# A nanobody against an LtfC/p132/Gp6 beta-sandwich domain-containing protein

The target is an LtfC/p132/Gp6 beta-sandwich domain-containing protein.

Target sequence: MTSPLIGGYDPDLRITLSVRQDFILLLRLKADDDGTAPNIHDIFPAGTTIDLRFYPDMAAVRAGTEIDGTAIQPTITDDGVFIRIESPIADKIPAKAEARLTVTYPSSYPNGDNLPWAKCRVARDD

Starting nanobody, numbered sequentially rather than by an antibody scheme: QVQLQESGGGLVQAGGSLRLSCAASGRTISRFDVGWFRQAPGKEREFVATILSGDDSTYYTDSVKGRFTISRDNAKNTVYLQMNSLKPDDTAVYYCAAERITPPSPTIFEILFYWGQGTQVTVSS

Computed backbone of the complex, before any changes:
């Protein structure tokens, strides 16, 4: 039995791709029962970036060897994080590819603070 | 709803130590990523440390690496930040944050994000 912690996260994201279709996913801030939501700038200070990367398998994740031409930088909006994968890019990502969503906070260090945020294994319905 | 309450801040001389606590109520935070951020007067809030829900992997901003240790006690529903070798530059309000993504639908996921109210840490020279 392999460790449930390979990769280090619970599965908490779901990406299902289809041939010749764009993929859109919104990670929306949850509003409280009274309709208020946290301010996105409290979560992601100015200068924060988010990256979505795809790897063919876990060995590639550990090696840092992304699938060429598939990196995405989601948009931080007032309502959350907006992910758009154009169909020519989505068509390059095989089923069971490992998706990794990371956050880079700004800091005084040249590359910022890069942290894992979410992950999943890509599904395809084509 | 999650309520986060920080404690353990205070005044300490440079070289000293403090342990911050982030106690959660309302629901367990064992499945949340939990982190510490800090904000000095006139500056943007900056990341300090995080502990991930799955395997308790930890990450630190470079300026605190080797001096600060984040840990989680799920039985007490509490996350700690042990702060050693404190420097005047560590002076700030420290905020605990808990975050989780939940999948209510195939195309819209929700970010659950909760802040504590903050605890002041002042490091005197």
């Amino acid at each position: 039995m392999t460790s449930p912690l390979i990769g280090g996260y619970d599965p908490d994201l779901r990406i299902t791709l289809s041939v010749r279709q764009d993929f859109i996913l919104l990670l929306r801030l949850k509003a409280d029962d009274d309709g208020t939501a946290p301010n996105i700038h409290d979560i992601f200070p100015a200068g924060t970036t988010i990256d979505l990367r795809f790897y063919p398998d876990m060995a590639a994740v550990r090696a840092g060897t992304e699938i060429d031409g598939t990196a995405i930088q989601p948009t931080i909006t007032d309502d959350g994080v907006f992910i758009r994968i154009e169909s020519p890019i989505a068509d390059k990502i095989p089923a069971k590819a490992e998706a990794r969503l990371t956050v880079t906070y700004p800091s005084s260090y040249p590359n910022g603070d890069n942290l894992p945020w979410a992950k999943c294994r890509v599904a395809r319905d084509d | 709803q999650v309520q986060l309450q920080e404690s353990g801040g205070g005044l300490v001389q440079a070289g000293g130590s403090l342990r911050l606590s982030c106690a959660a109520s309302g629901r367990t935070i064992s499945r949340f990523d939990v982190g510490w951020f800090r904000q000095a007067p006139g500056k943007e809030r900056e990341f300090v440390a995080t502990i991930l829900s799955g395997d308790d992997s930890t990450y630190y901003t470079d300026s605190v690496k080797g001096r600060f240790t984040i840990s989680r006690d799920n039985a007490k529903n509490t996350v700690y930040l042990q702060m050693n070798s404190l420097k005047p530059d560590d002076t700030a309000v420290y905020y605990c944050a808990a975050e989780r993504i939940t999948p209510p639908s195939p195309t819209i996921f929700e970010i659950l994000f909760y802040w504590g109210q903050g605890t002041q840490v002042t490091v005197s020279s």

All structures and binding outcomes here are computed predictions, and none is an experimental measurement.

## CDR3 and CDR2 contacts

L112Y, in the binder's CDR3, is predicted to bind far more weakly than the starting design. The leucine rests against target K30, whereas the tyrosine mutant has no reliably modelled position on the target. A long, rigid ring may be hard to accommodate where a compact aliphatic side chain fits. The starting design remains the running best.

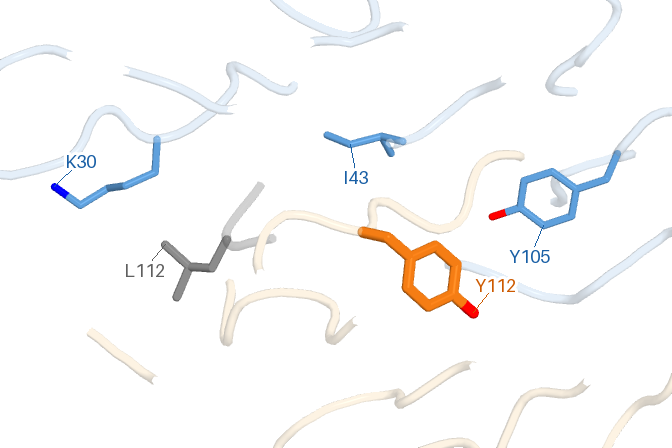
L112Y overlaid on the earlier pose near target K30, I43 and Y105, with the old side chain gray, the new one orange and target residues blue. The close-ups each come from a single predicted structure, whose polar contacts are dashed; some don't hold up in repeat predictions, and the text doesn't count them.

F109I, also in CDR3, is predicted to bind worse. The phenylalanine lies against target L13, R14, L25 and L27, and its backbone hydrogen-bonds to the backbone of target L26 and R28, as in a beta-sheet. With isoleucine, the arrangement of the complex is uncertain. This shorter, branched side chain may cover the leucine-rich patch less well, and F109 stays.

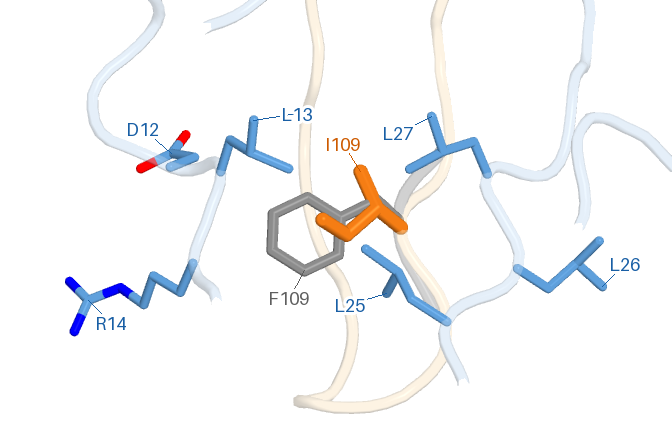
F109I among target D12, L13, R14, L25, L26 and L27.

Y59E, in CDR2, is predicted to be very harmful. The tyrosine covers target L115 and P116, and no dependable complex emerges with glutamate. The substitution puts a charge where a broad ring met nonpolar surface, which plausibly explains the loss. The running best keeps Y59.

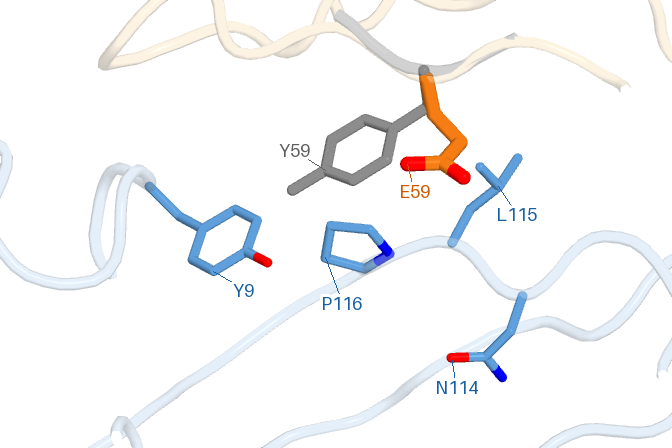
Y59E overlaid on the earlier pose beside target Y9, N114, L115 and P116.

The CDR3 mutant P106W is predicted to bind much worse and is set aside. The proline only grazes target L25, and the tryptophan mutant cannot be placed with confidence. So slight a contact hardly accounts for so large an effect. Proline restricts the backbone, however, and may shape the loop just before it pairs with the target strand.

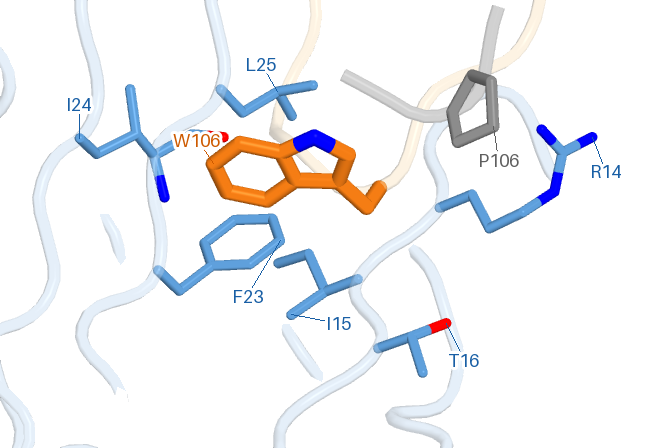
P106W overlaid on the earlier pose near target R14, I15, T16, F23, I24 and L25.

## CDR1 and its neighbouring loops

I29L, in the binder's CDR1, is predicted to bind better. Neither isoleucine nor leucine makes a persistent contact with the target here, but nearby binder R31 gains a salt bridge to target D10. The effect appears to be indirect, perhaps a small rearrangement of CDR1 that presents the arginine more favourably. This mutant becomes the running best, and later mutants carry I29L.

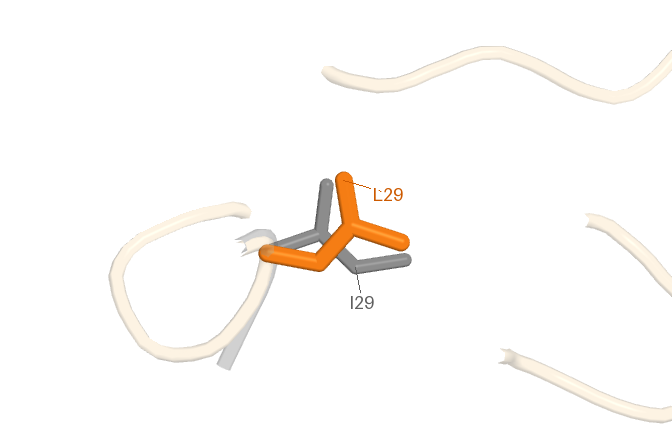
I29L, with no target residue close enough to be drawn.

F113L, in CDR3, is predicted to bind far more weakly than this new running best. The phenylalanine sits against I43 in a target helix, while the leucine mutant has no well-defined binding mode. Leucine is also hydrophobic, so the position seems to need the reach or flat face of the ring. F113 is retained.

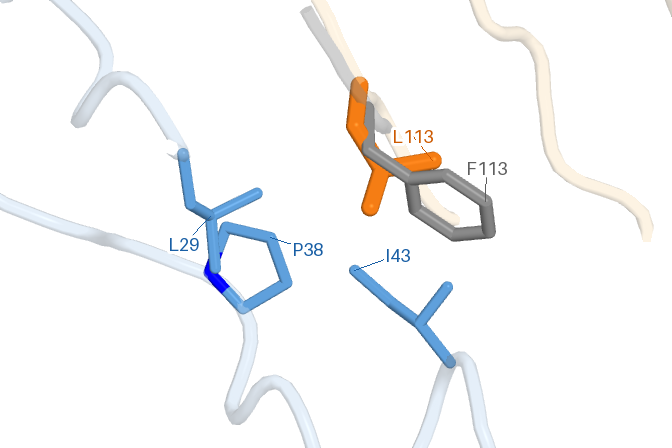
F113L overlaid on the earlier pose beside target L29, P38 and I43.

For the CDR3 substitution T107W, the prediction is weaker binding. The threonine forms a backbone hydrogen bond with the backbone of target L26, and with tryptophan the docking becomes uncertain. Main-chain bonds still depend on side chains: threonine favours an extended conformation, and a bulky indole may disturb the pairing. T107 stays.

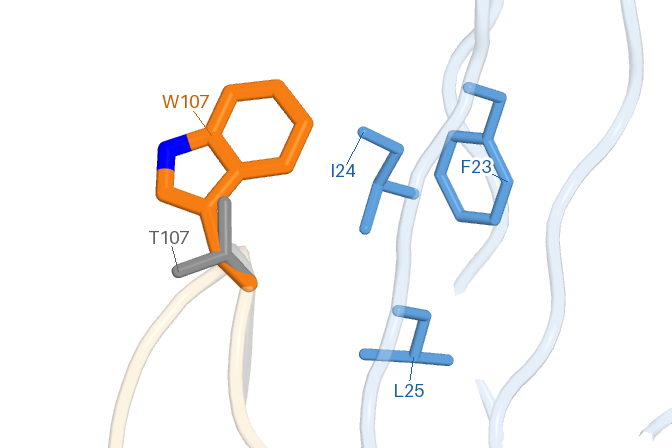
T107W next to target F23, I24 and L25.

F113V is predicted to be very harmful. The CDR3 ring that meets target I43 is removed, and no trustworthy model of the complex takes its place. Valine is smaller still than leucine, and the two results together suggest that hydrophobicity alone is insufficient here. The running best is unchanged.

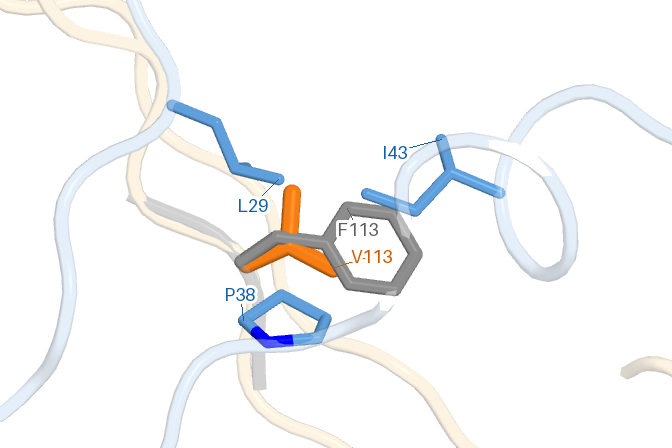
F113V overlaid on the earlier pose near target L29, P38 and I43.

Y59K is predicted to bind much worse. The CDR2 tyrosine's contact with target L115 and P116 gives way to a complex that cannot be modelled reliably. Since glutamate and lysine carry opposite charges and fare similarly, the likely problem is the loss of the ring or the presence of any charge against this nonpolar surface. Y59 is kept.

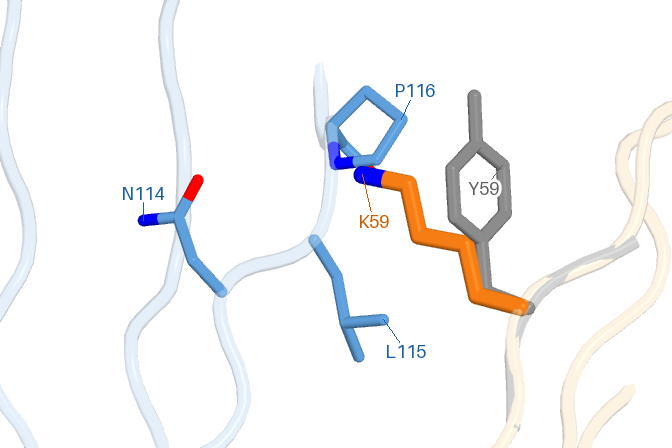
Y59K overlaid on the earlier pose beside target N114, L115 and P116.

With E110S, in CDR3, the nanobody is predicted to bind far more weakly. In the running best, the glutamate forms salt bridges with target R28 and K30 and also leans against K30. The serine mutant finds no convincing placement. Short and uncharged, serine probably cannot replace either the charge pairing or the side-chain contact, and E110 remains.

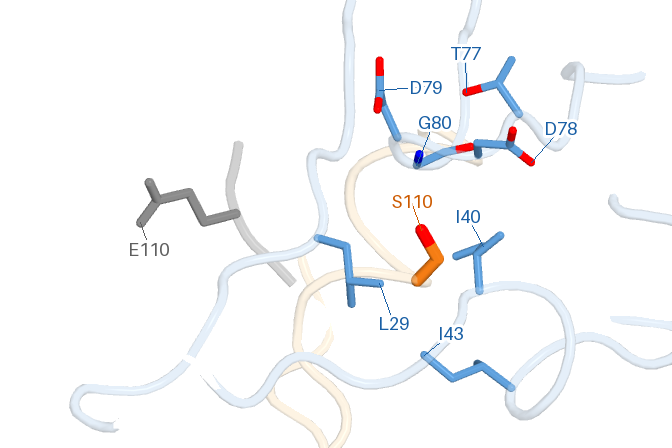
E110S overlaid on the earlier pose, with target L29, I40, I43, T77, D78, D79 and G80.

The binder substitution D33E, at the end of CDR1, is predicted to be harmful and is not adopted. The aspartate makes only marginal contact with target W117, and the glutamate mutant's position on the target is unresolved. The charge is the same, so the extra length may matter, but the contacts offer no clear explanation.

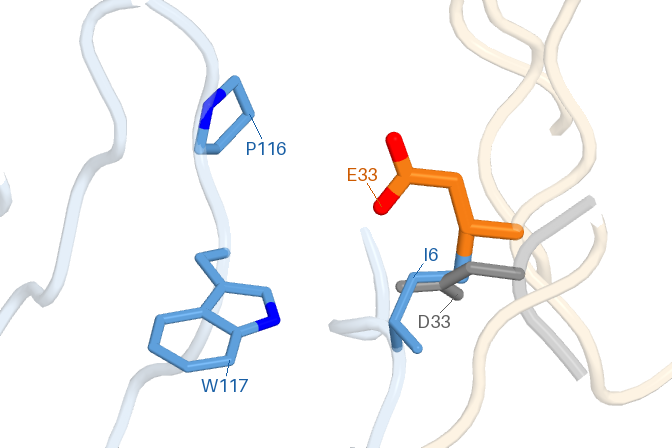
D33E near target I6, P116 and W117.

## Along the target's strands

F109M is predicted to be harmless, binding about as well as the running best. Methionine preserves the CDR3 phenylalanine's contacts with target L13, R14, L25 and L27, along with the backbone bonds to target L26 and R28. Only a contact with target D12 is lost. An aromatic ring thus seems dispensable here, and a long, flexible chain may follow the surface better than isoleucine does. With no gain to carry forward, F109 stays.

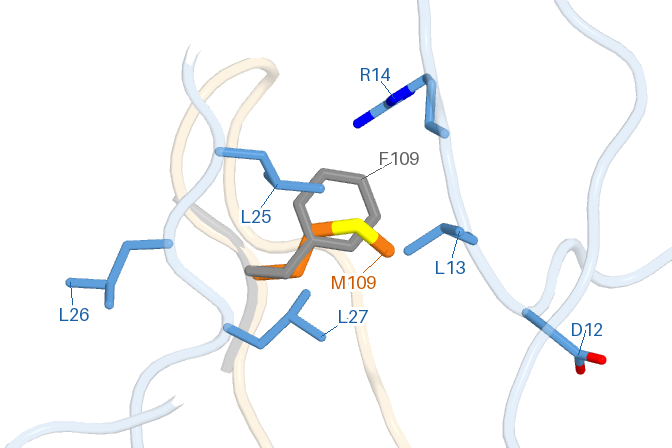
F109M among target D12, L13, R14, L25, L26 and L27.

E99W, in CDR3, is predicted to bind far more tightly. The glutamate both touches target W117 and hydrogen-bonds to it, whereas tryptophan keeps the contact without the bond. A broad aromatic side chain probably suits this neighbour better than a carboxylate, which is costly to remove from water.

Other contacts shift too. Binder E44 gains a hydrogen bond to the backbone of target A46, binder R45 meets target D42, and binder T50 meets target L115, while binder F109 leaves target R14. The benefit may therefore include a reseating of the nanobody. E99W joins I29L in the running best.

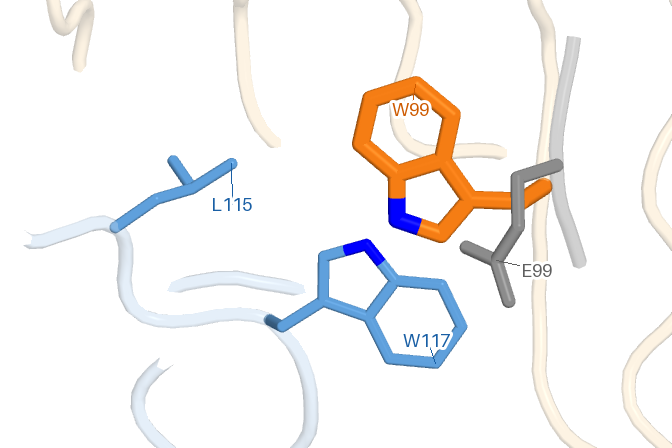
E99W beside target L115 and W117.

G54D, in CDR2, is predicted to be helpful. Glycine has no lasting contact with the target, but aspartate forms a salt bridge with target K119, a likely source of the gain. Binder Y59 also reaches target D113, and the backbone of binder Y60 hydrogen-bonds to that residue's backbone and side chain, while binder F47 loses contact with target L115. The running best now carries I29L, G54D and E99W.

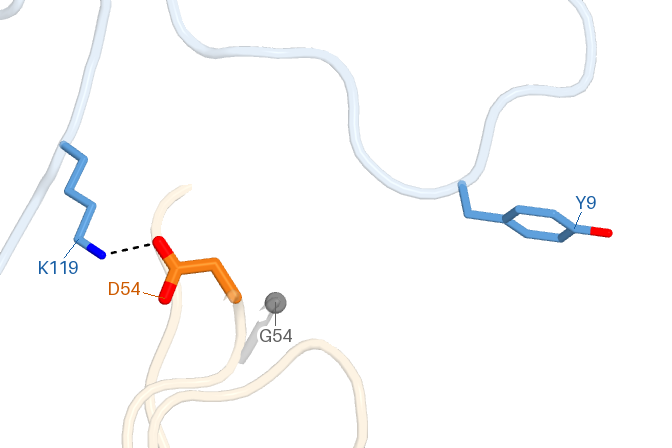
G54D with target Y9 and K119.

W99K is predicted to bind worse than the running best. The CDR3 lysine still touches target W117 and adds a hydrogen bond to its backbone. Binder F47 gains contacts with target D113 and L115, and binder L52 with target P116, but binder Y59 and Y60 lose their links to target D113. Both glutamate and lysine hydrogen-bond to target W117, yet both rank below tryptophan, which suggests that broad nonpolar contact is worth more here. W99 is retained.

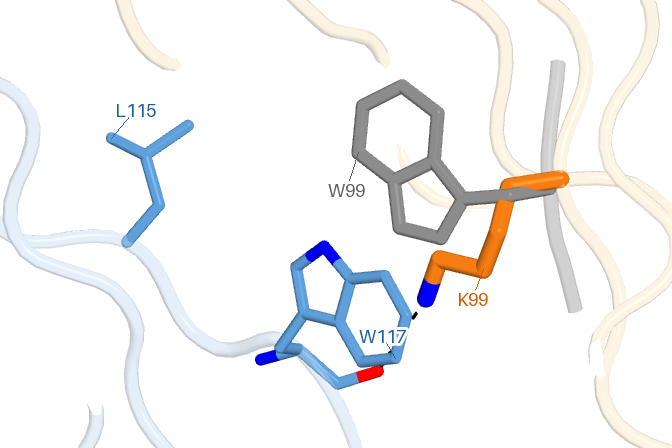
W99K beside target L115 and W117.

Weaker binding is predicted for F109L. Leucine keeps the CDR3 backbone pairing and the contacts with target L13, L25 and L27, but misses target I15, which phenylalanine reaches in the running best. Binder F47 regains target L115, binder Y59 and Y60 let go of target D113, and binder D62 lies close to that similarly charged residue. Taken with isoleucine and methionine, each tested in an earlier design, this suggests that position 109 needs length as well as hydrophobicity. F109 stays.

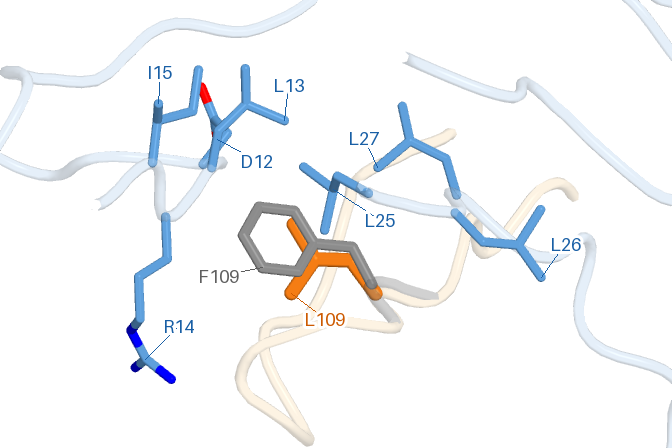
F109L among target D12, L13, R14, I15, L25, L26 and L27.

P106L is predicted to bind much more weakly. The CDR3 proline only brushes target F23 and L25, while leucine lies against target R14. Binder F109 also picks up target R14 and binder F47 picks up target L115, but the links from binder Y59 and Y60 to target D113 disappear. New contacts evidently do not guarantee a gain. As with tryptophan, losing proline's backbone restraint or compact shape is a plausible cause, and P106 is kept.

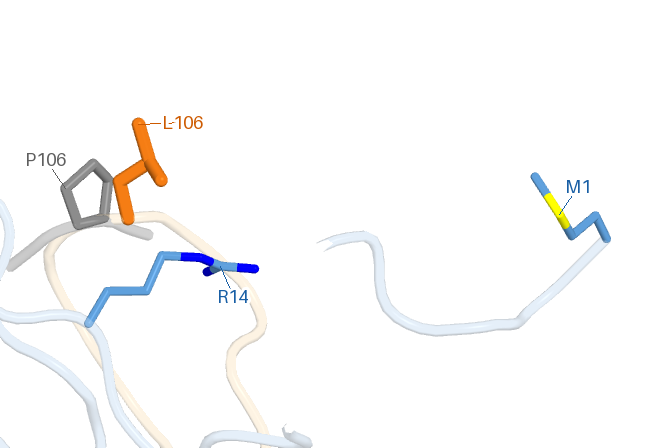
P106L near target M1 and R14.

D54N, in CDR2, is predicted to bind worse and is not carried forward. Aspartate's salt bridge to target K119 dwindles to a faint contact with asparagine. Binder T61 and D62 also lose interactions with target S107, and binder P103 loses target L13. Asparagine is nearly the same size as aspartate but is neutral, so this comparison, like the one with glycine, points to the negative charge as the useful feature.

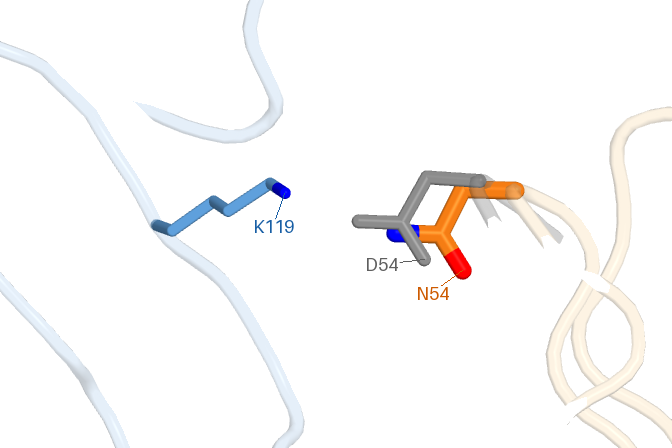
D54N beside target K119.

## The resulting design

The best design overall carries I29L, G54D and E99W. It is predicted to bind far better than the starting nanobody, and its interface is modelled with confidence.

Final sequence: QVQLQESGGGLVQAGGSLRLSCAASGRTLSRFDVGWFRQAPGKEREFVATILSDDDSTYYTDSVKGRFTISRDNAKNTVYLQMNSLKPDDTAVYYCAAWRITPPSPTIFEILFYWGQGTQVTVSS

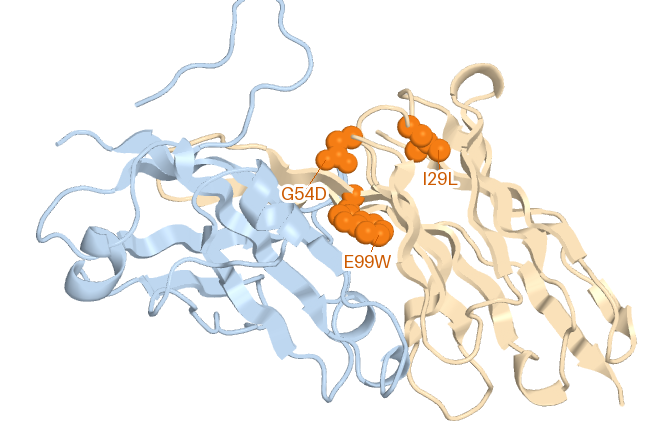
The whole final complex, with the target pale blue, the binder pale orange and the side chains that differ from the start as orange spheres.

## What the target wants from a binder

The predictions favor a CDR3 that pairs with the target's strand edge, with binder T107, F109 and I111 bonding to the backbone of target L26, R28 and K30. Binder position 109 needs a long hydrophobic side chain, phenylalanine or methionine, over target L13, L25 and L27. Around this segment, the preferred binder residues are proline at 106, threonine at 107, glutamate at 110 near target R28 and K30, and leucine at 112.

Aromatic side chains are favored at three further binder positions: W99 against target W117, Y59 over target L115 and P116, and F113 against target I43. Binder position 54 benefits from a negative charge facing target K119. In CDR1, leucine at 29 appears to help indirectly, and aspartate is preferred to glutamate at 33. Binder framework residues also meet target D42, Y105, S107 and D113 in the final model, although no substitution tests them.

The predictions argue against charged residues at binder positions 59 and 99, shorter branched side chains at 109 and 113, and bulky rings at 107 and 112. They also disfavor replacing binder P106, despite its slight contact with the target, or removing the negative charge at binder position 54 or 110.